The binder covered an exposed β-strand of the target, the loops beside it and one face of a nearby helix. That target was a bacterial protein containing an L,D-transpeptidase catalytic domain, and the binder was a 74-residue miniprotein.

Target sequence: MVVHLSEQKAYFYKGKRLVGESTVSTGKPGFSTPPGRYHVISKDRNHVSSEFGDYVDDYGNIVRSNVDARKDPQPRGTRFDGARMPYCMHFNGGYAMHEGYVPRYAASHGCIRVPKGMAQHFFDASPEGMPVIVRE

Starting binder sequence: RRLVAIGPYSLEEYRARGLDVYEDDDGAFAARFTIDDPSIPPAYFVEQLDDDRAIVYYLHGDRSYRIELRVEPQ

The predicted pose of the binder on its target:
């Protein structure tokens, strides 16, 4: 798989044959997805983030949205509600590819978002160890 | 050999809608978008089932669709 950051597109190959193409949304300025040659490390169909999510009260109301649990203090009487990351494939430490909102520009905190309806196909066709190349 | 779509539209009708589905130089199924619509994220995935059959998944708007393809002898 080859991700072109300047294009905000992912190209899926089987050998040399291009079999898939999708717009993606990668890390925004200040949170840029790092270029490099990686591999699929782990796969989780129903991943829940331990770092990003919301602080919610006992009634499920969102007290603070867009939380980075490493940086944002937890208000009293709240719990951390981790973001759902369907079809998640980690490729470089905490960096992953997963289903998410794709606004046609880099908007994430570093992960590669794939549109609903494509993320599953990329996930199902990607064995652990498959090359993931991120380039400009 | 001849590539055909199984379903409500022919390959020419898909092409007119901006999705070109074809056989590449090695005889494998391929697809590409031919219309740049900024309201539709360009996304497709070709699942080859066997030498003569494939499924093309594609996005249009916020929905996903599929095209079943077969090869017929000439």
């Amino acid at each position: 798989m080859v991700v072109h950051l300047s294009e905000q597109k992912a190209y899926f190959y089987k050998g040399k044959r291009l079999v898939g193409e999708s717009t993606v949304s990668t890390g925004k300025p200040g949170f840029s997805t790092p270029p490099g040659r990686y591999h699929v490390i782990s796969k989780d169909r129903n991943h829940v983030s331990s770092e990003f999510g919301d602080y919610v009260d006992d009634y499920g109301n969102i007290v603070r949205s867009n939380v980075d649990a490493r940086k944002d203090p937890q208000p009293r009487g709240t719990r951390f509600d981790g973001a759902r990351m369907p079809y998640c494939m980690h490729f470089n430490g905490g960096y992953a590819m997963h289903e998410g909102y794709v606004p046609r520009y880099a908007a994430s905190h570093g992960c590669i978002r794939v549109p609903k309806g494509m993320a599953q196909h990329f996930f199902d066709a990607s064995p652990e160890g498959m090359p993931v190349i991120v380039r400009e | 050999r001849r590539l055909v779509a199984i379903g409500p539209y022919s390959l020419e009708e898909y092409r007119a809608r901006g999705l070109d589905v074809y056989e590449d130089d090695d005889g494998a199924f391929a697809a590409r978008f031919t219309i740049d619509d900024p309201s539709i994220p360009p996304a497709y995935f070709v699942e080859q089932l066997d030498d003569d059959r494939a499924i093309v998944y594609y996005l249009h708007g916020d929905r996903s669709y599929r095209i079943e393809l077969r090869v017929e002898p000439q």

Every structure and effect described here came from computational prediction, and none was confirmed by experiment.

In the starting model, the binder's fourth strand paired with the target's strand, with backbone hydrogen bonds from binder Pro42, Tyr44 and Val46 to target Thr23, Glu21 and Val19, respectively. Binder Phe45 lay among target Phe12, Val19, His121, Phe122 and Ala125. On the binder's fifth strand, Tyr57 met target His121, and Leu59 covered target Pro115, Gly117 and Met118. The backbone of a binder loop, at Asp37, Pro38 and Ile40, hydrogen-bonded to target Arg104.

Each design added mutations to the working design, the best binder so far, and was compared with it. Only improvements were kept.

P41E+P42N lowered the predicted affinity. Binder Glu41 lay against target Arg104, which Pro41 had only grazed, but Asn42 lacked Pro42's backbone hydrogen bond to target Thr23. Binder Asp37 and Ile40 also let go of Arg104. A new salt bridge from binder Arg15 to target Glu21 apparently did not make up for the frayed strand pairing, though neither mutation could be blamed individually.

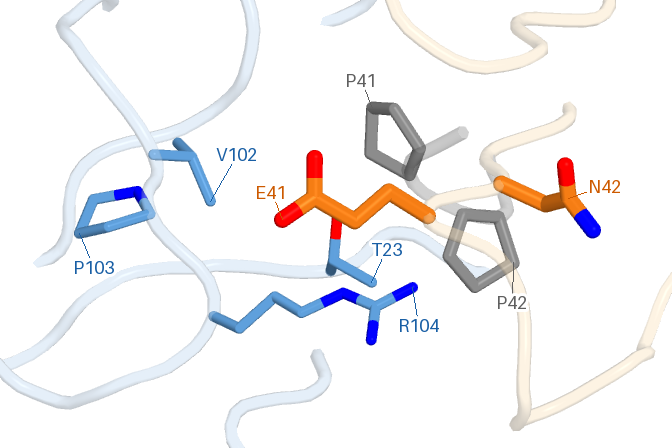
P41E+P42N near target Thr23, Val102 and Arg104, with old side chains in gray, new ones in orange and target residues in blue. Dashes in these pictures mark polar contacts in a single prediction; some don't hold up in repeat predictions, and the text doesn't count them.

With F45I+Y57F, predicted affinity was about the same. The smaller Ile45 reached just Gly20 and Phe122 on the target, while Phe57 kept the contact with target His121 and added Met118. Binder Ser64 gained a hydrogen bond to the backbone of target Gly117. Both replacements were hydrophobic, and gains in one place may have balanced losses in another.

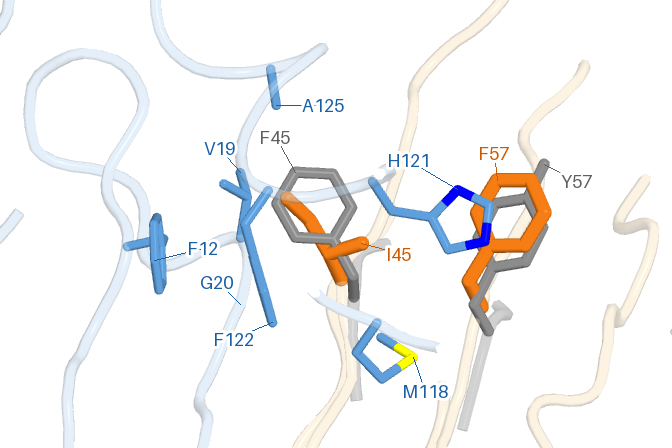
F45I+Y57F among target Phe12, Val19, Met118, His121 and Phe122.

S64L made a far poorer predicted binder. Ser64, on the binder's sixth strand, had only brushed target Gly117, yet with leucine there the binder could not be placed reliably. A bulky side chain may not have fitted so near the target's backbone, but there was no dependable structure to confirm this.

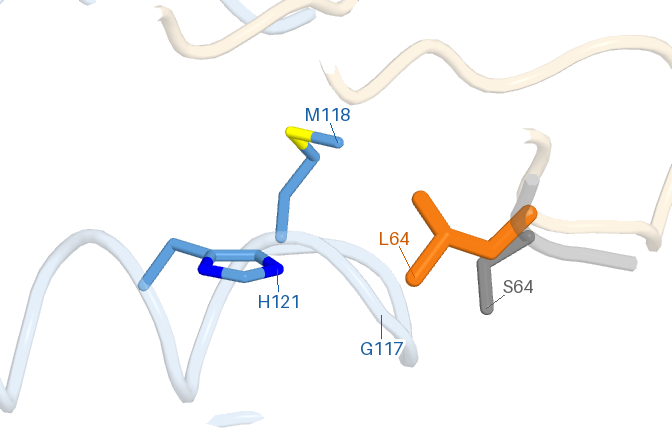
S64L beside target Gly117, Met118 and His121.

Y57K was expected to hurt. Binder Lys57 still touched target His121, as the tyrosine had, so a change of partners did not explain the result. A flexible, charged chain probably made a poorer surface for the histidine than a flat aromatic ring.

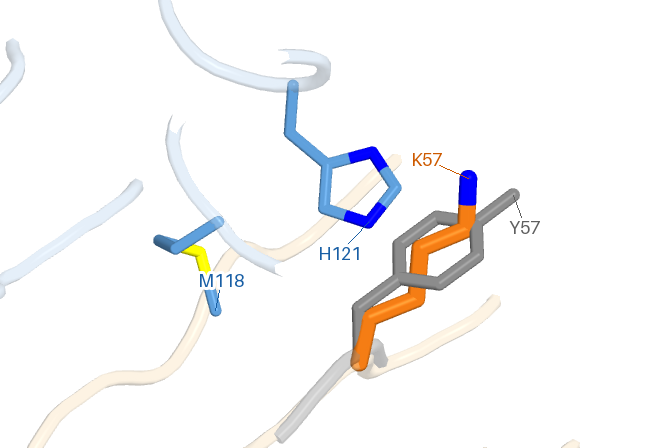
Y57K next to target Met118 and His121.

Predicted affinity was higher with S39R+P41A, which became the working design. Binder Arg39 rested against target Arg104, which Ser39 had hardly reached, while Ala41 made no consistent target contact. Arginines can stack despite their like charges, and removing a proline may have let the loop settle differently. However, binder Asp37 and Ile40 lost their hydrogen bonds to Arg104, so the contacts gave no clear account of the gain.

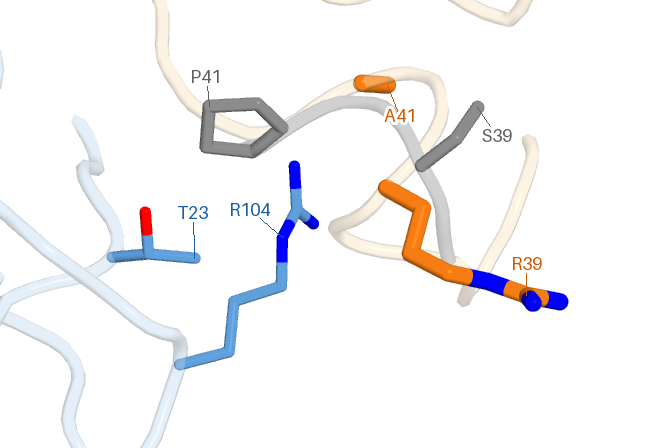
S39R+P41A near target Thr23 and Arg104.

A43Q+F45R was expected to hurt badly. Binder Ala43 had fitted against target Ser22 and Met118, and Phe45 had occupied the largely hydrophobic patch around target Phe122. The variant had no trustworthy binding position. Crowding at position 43 and a buried charge at position 45 were both plausible causes.

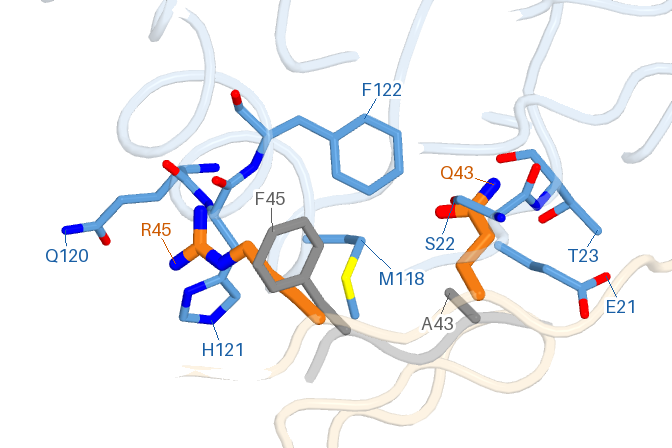
A43Q+F45R laid onto the earlier design's pose, near target Ser22, Met118, His121 and Phe122.

F45E on its own gave a much lower predicted affinity, and again the binder's placement was uncertain. Here the effect belonged to position 45 alone. Burying a carboxylate against target Phe12, Val19 and Phe122 would strip away its water with little in return, which likely explained why glutamate could not stand in for phenylalanine.

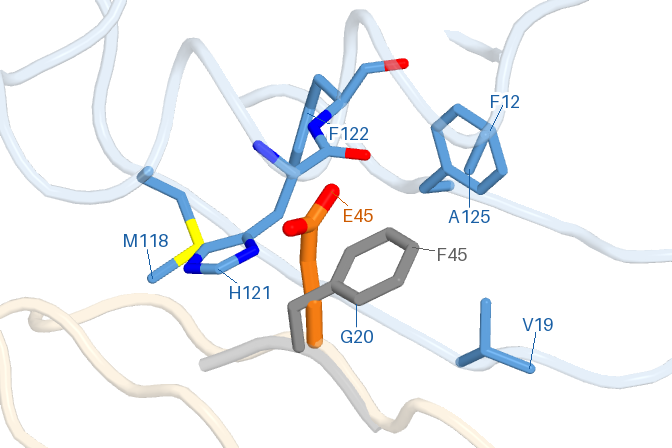
F45E laid onto the earlier design's pose, among target Phe12, Val19, His121, Phe122 and Ala125.

F33Y+L59A produced a poorer predicted binder. Binder Phe33 had lightly touched target Glu21, whereas Tyr33 found no regular partner. Ala59 still met target Gly117 and Met118 but fell short of Pro115, and binder Arg39 left target Arg104. The shorter side chain at position 59 seemed to cover less of the target's loop.

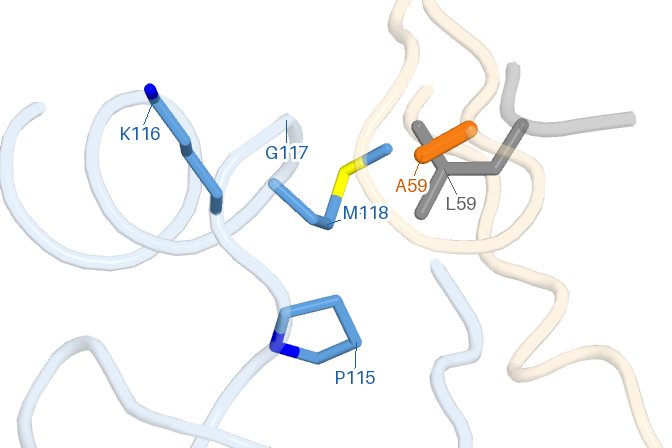
L59A, from F33Y+L59A, facing target Pro115, Gly117 and Met118.

For L59A alone, predicted affinity was far lower. Binder Ala59 retained only a faint contact with target Met118, and binder Arg39 again parted from target Arg104. Shortening this side chain was therefore enough to do damage, probably because a methyl group could not span the gap. Why the loss had been milder alongside Tyr33 was unclear.

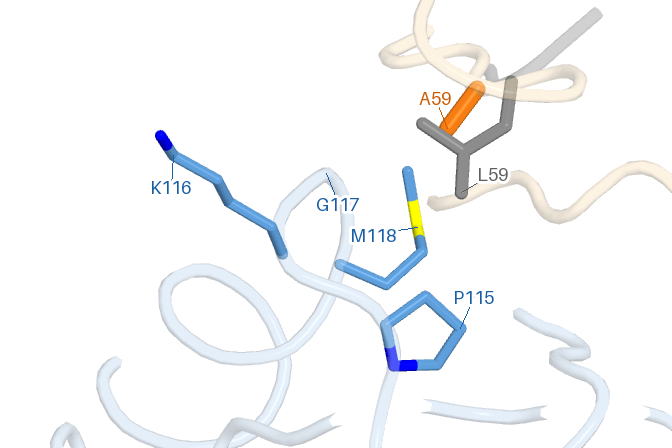
L59A opposite target Pro115, Lys116, Gly117 and Met118.

S64L, now in the background containing Arg39 and Ala41, was again expected to hurt severely. Binder Ser64 had skimmed target Lys116 and Gly117, and the leucine variant once more lacked a reliable bound arrangement. The repeat suggested that even a residue making little contact could be limited in size.

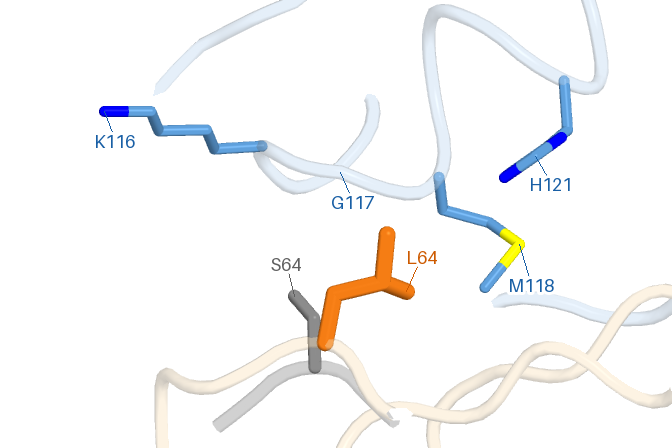
S64L alongside target Lys116, Gly117, Met118 and His121.

P42S yielded a better predicted binder and was carried into the working design. Binder Ser42 kept the strand-pairing bond to target Thr23 and also hydrogen-bonded through its backbone to the threonine's side chain. Unlike proline, serine has a backbone NH to donate, which may explain the gain. Binder Ile40 recovered its bond to target Arg104, although binder Arg39 slipped away from that residue and Leu59 from target Met118.

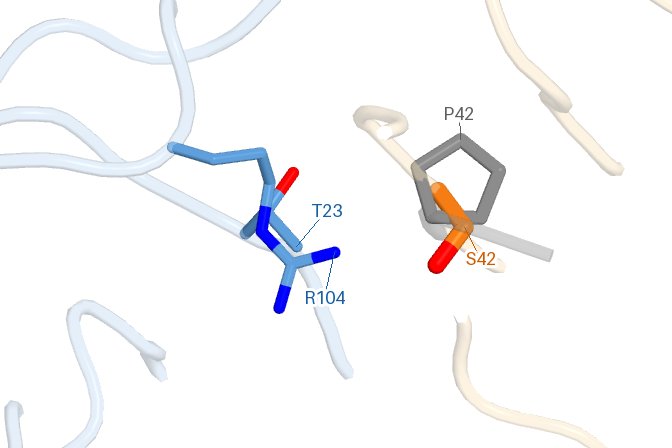
P42S near target Thr23 and Arg104.

F33N+S42Q left predicted affinity essentially unchanged and was not kept. Binder Gln42 bonded to target Thr23 just as serine had, consistent with a role for the backbone rather than the hydroxyl. Asn33 had less contact with target Glu21 than Phe33, and binder Tyr44 lost its side-chain bond there, while binder Ala41 gained contact with target Val102 and Pro115. These shifts may have canceled out.

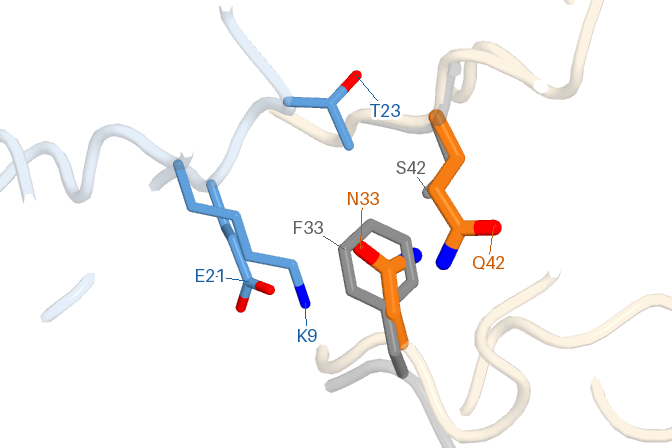
F33N+S42Q near target Lys9, Glu21 and Thr23.

Predicted affinity fell sharply with A43N+F45Q. Binder Asn43 hydrogen-bonded to target Ser22 and Thr23, and Gln45 to the backbone of target Phe122. But Gln45 no longer reached target Val19 or Ala125, binder Ser42 lost its extra bond to Thr23, and binder Ile40 released target Arg104. The new polar contacts apparently did not repay the lost hydrophobic burial and disturbed backbone bonds.

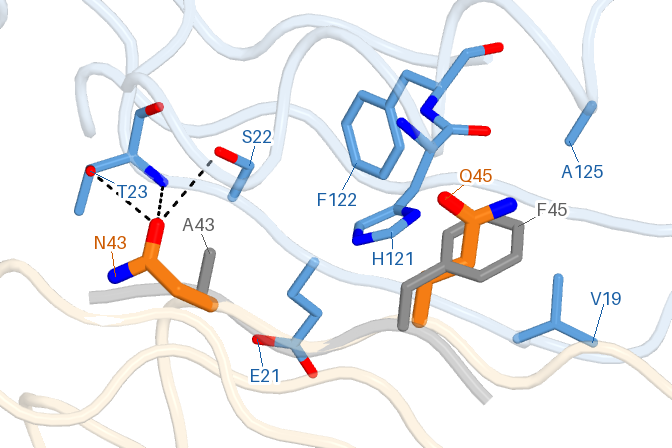
A43N+F45Q among target Val19, Ser22, Thr23, Phe122 and Ala125.

A43R gave a poorer predicted binder. Binder Arg43 hydrogen-bonded to target Thr23 and lay along Pro115 and Met118, giving up alanine's contact with Ser22. Farther away, binder Asp24 and Asp26 lost the salt bridges to target Arg17 that they had in the working design. Making room for the long side chain may have shifted the binder, at a cost that new bonds to target Arg104 and Glu21 did not cover.

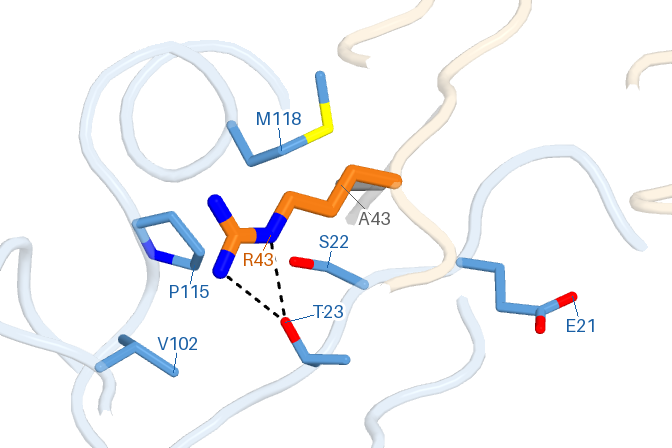
A43R near target Ser22, Thr23, Pro115 and Met118.

D24E was expected to hurt greatly, although it preserved the charge. Binder Asp24 had formed a salt bridge with target Arg17, but Glu24 made no lasting target contact. Binder Asp26 lost its bridge too, and binder Phe33 and Ile40 came away from target Glu21 and Arg104. The extra methylene probably spoiled a geometry that charge alone could not maintain.

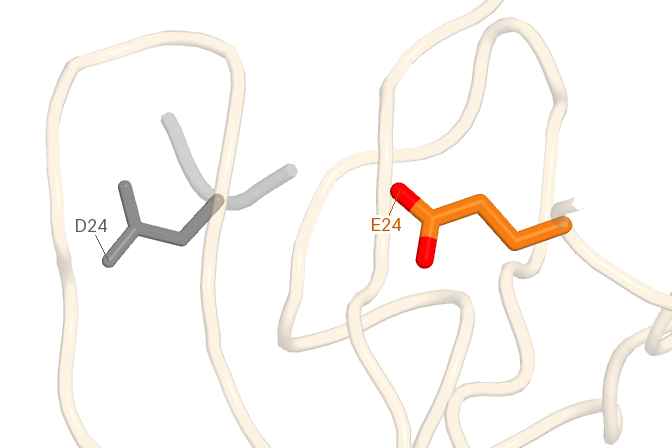
D24E, with the old binder laid onto the new pose and no target residue close enough to be drawn.

F33L+H60D resulted in a much poorer predicted binder, with no dependable placement on the target. Binder Phe33 had rested on target Glu21, while His60 had had no regular target partner. Since position 33 had accepted asparagine in another pair, suspicion fell on Asp60, perhaps acting through the binder's own fold, but neither mutation was tested alone.

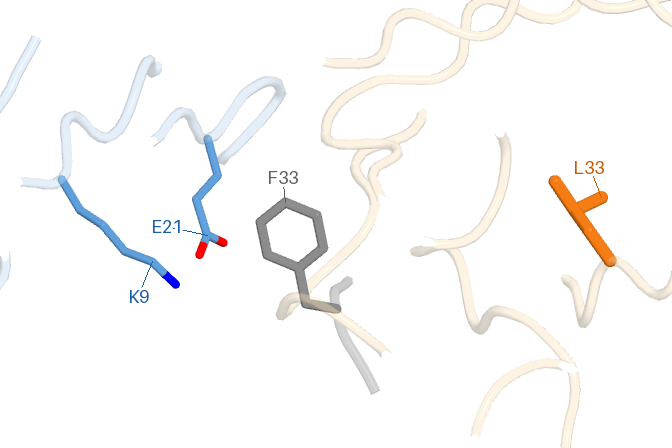
F33L, from F33L+H60D, laid onto the earlier design's pose near target Lys9 and Glu21.

A43G+L59Q was expected to help, and it became the working design. Binder Gly43 only grazed target Glu21, Ser22 and Met118. Gln59 lay against Met118 in place of Leu59's contacts with target Pro115 and Gly117, and binder Ala41 reached target Val102. Glycine may have eased a tight spot while glutamine supplied the reach that alanine had lacked at position 59, but their contributions could not be separated.

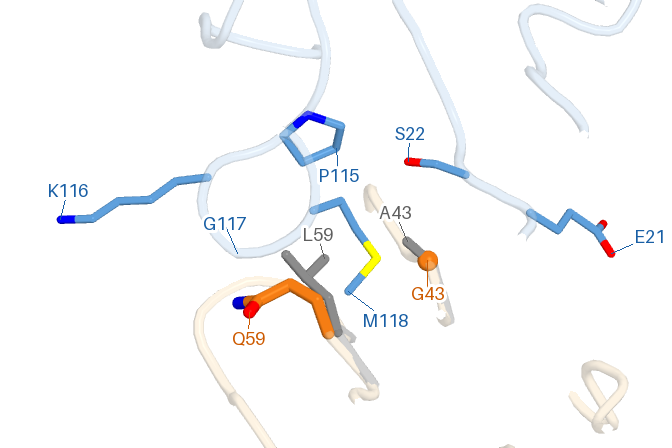
A43G+L59Q near target Glu21, Ser22, Pro115, Gly117 and Met118.

This was the best design overall, carrying S39R, P41A, P42S, A43G and L59Q. Its interface was modelled with confidence, and its predicted affinity was far higher than that of the starting binder.

Final binder sequence: RRLVAIGPYSLEEYRARGLDVYEDDDGAFAARFTIDDPRIASGYFVEQLDDDRAIVYYQHGDRSYRIELRVEPQ

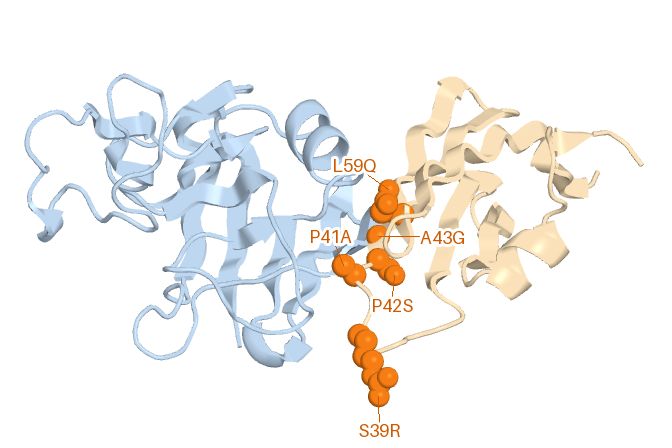
The whole final complex, with the target in pale blue, the binder in pale orange and side chains that differ from the start as orange spheres.

The predictions favored a binder that paired its backbone at positions 42, 44 and 46 with target Thr23, Glu21 and Val19, preferably with a free NH at position 42. They favored a hydrophobic side chain at binder position 45 for the patch around target Phe122, an aromatic ring at 57 against target His121, and a residue as long as leucine or glutamine at 59, near target Met118. Small residues suited binder positions 43 and 64. At the edges, the best model had binder Asp24 paired with target Arg17, and the binder loop holding target Arg104 through Asp36 and the backbones of Asp37 and Ile40.

The changes to avoid were charged or polar residues at binder position 45, bulk at 43 or 64, lysine at 57, alanine at 59 and glutamate at 24. On this surface, the predictions did not reward extra hydrogen bonds that came at the expense of hydrophobic burial or strand pairing.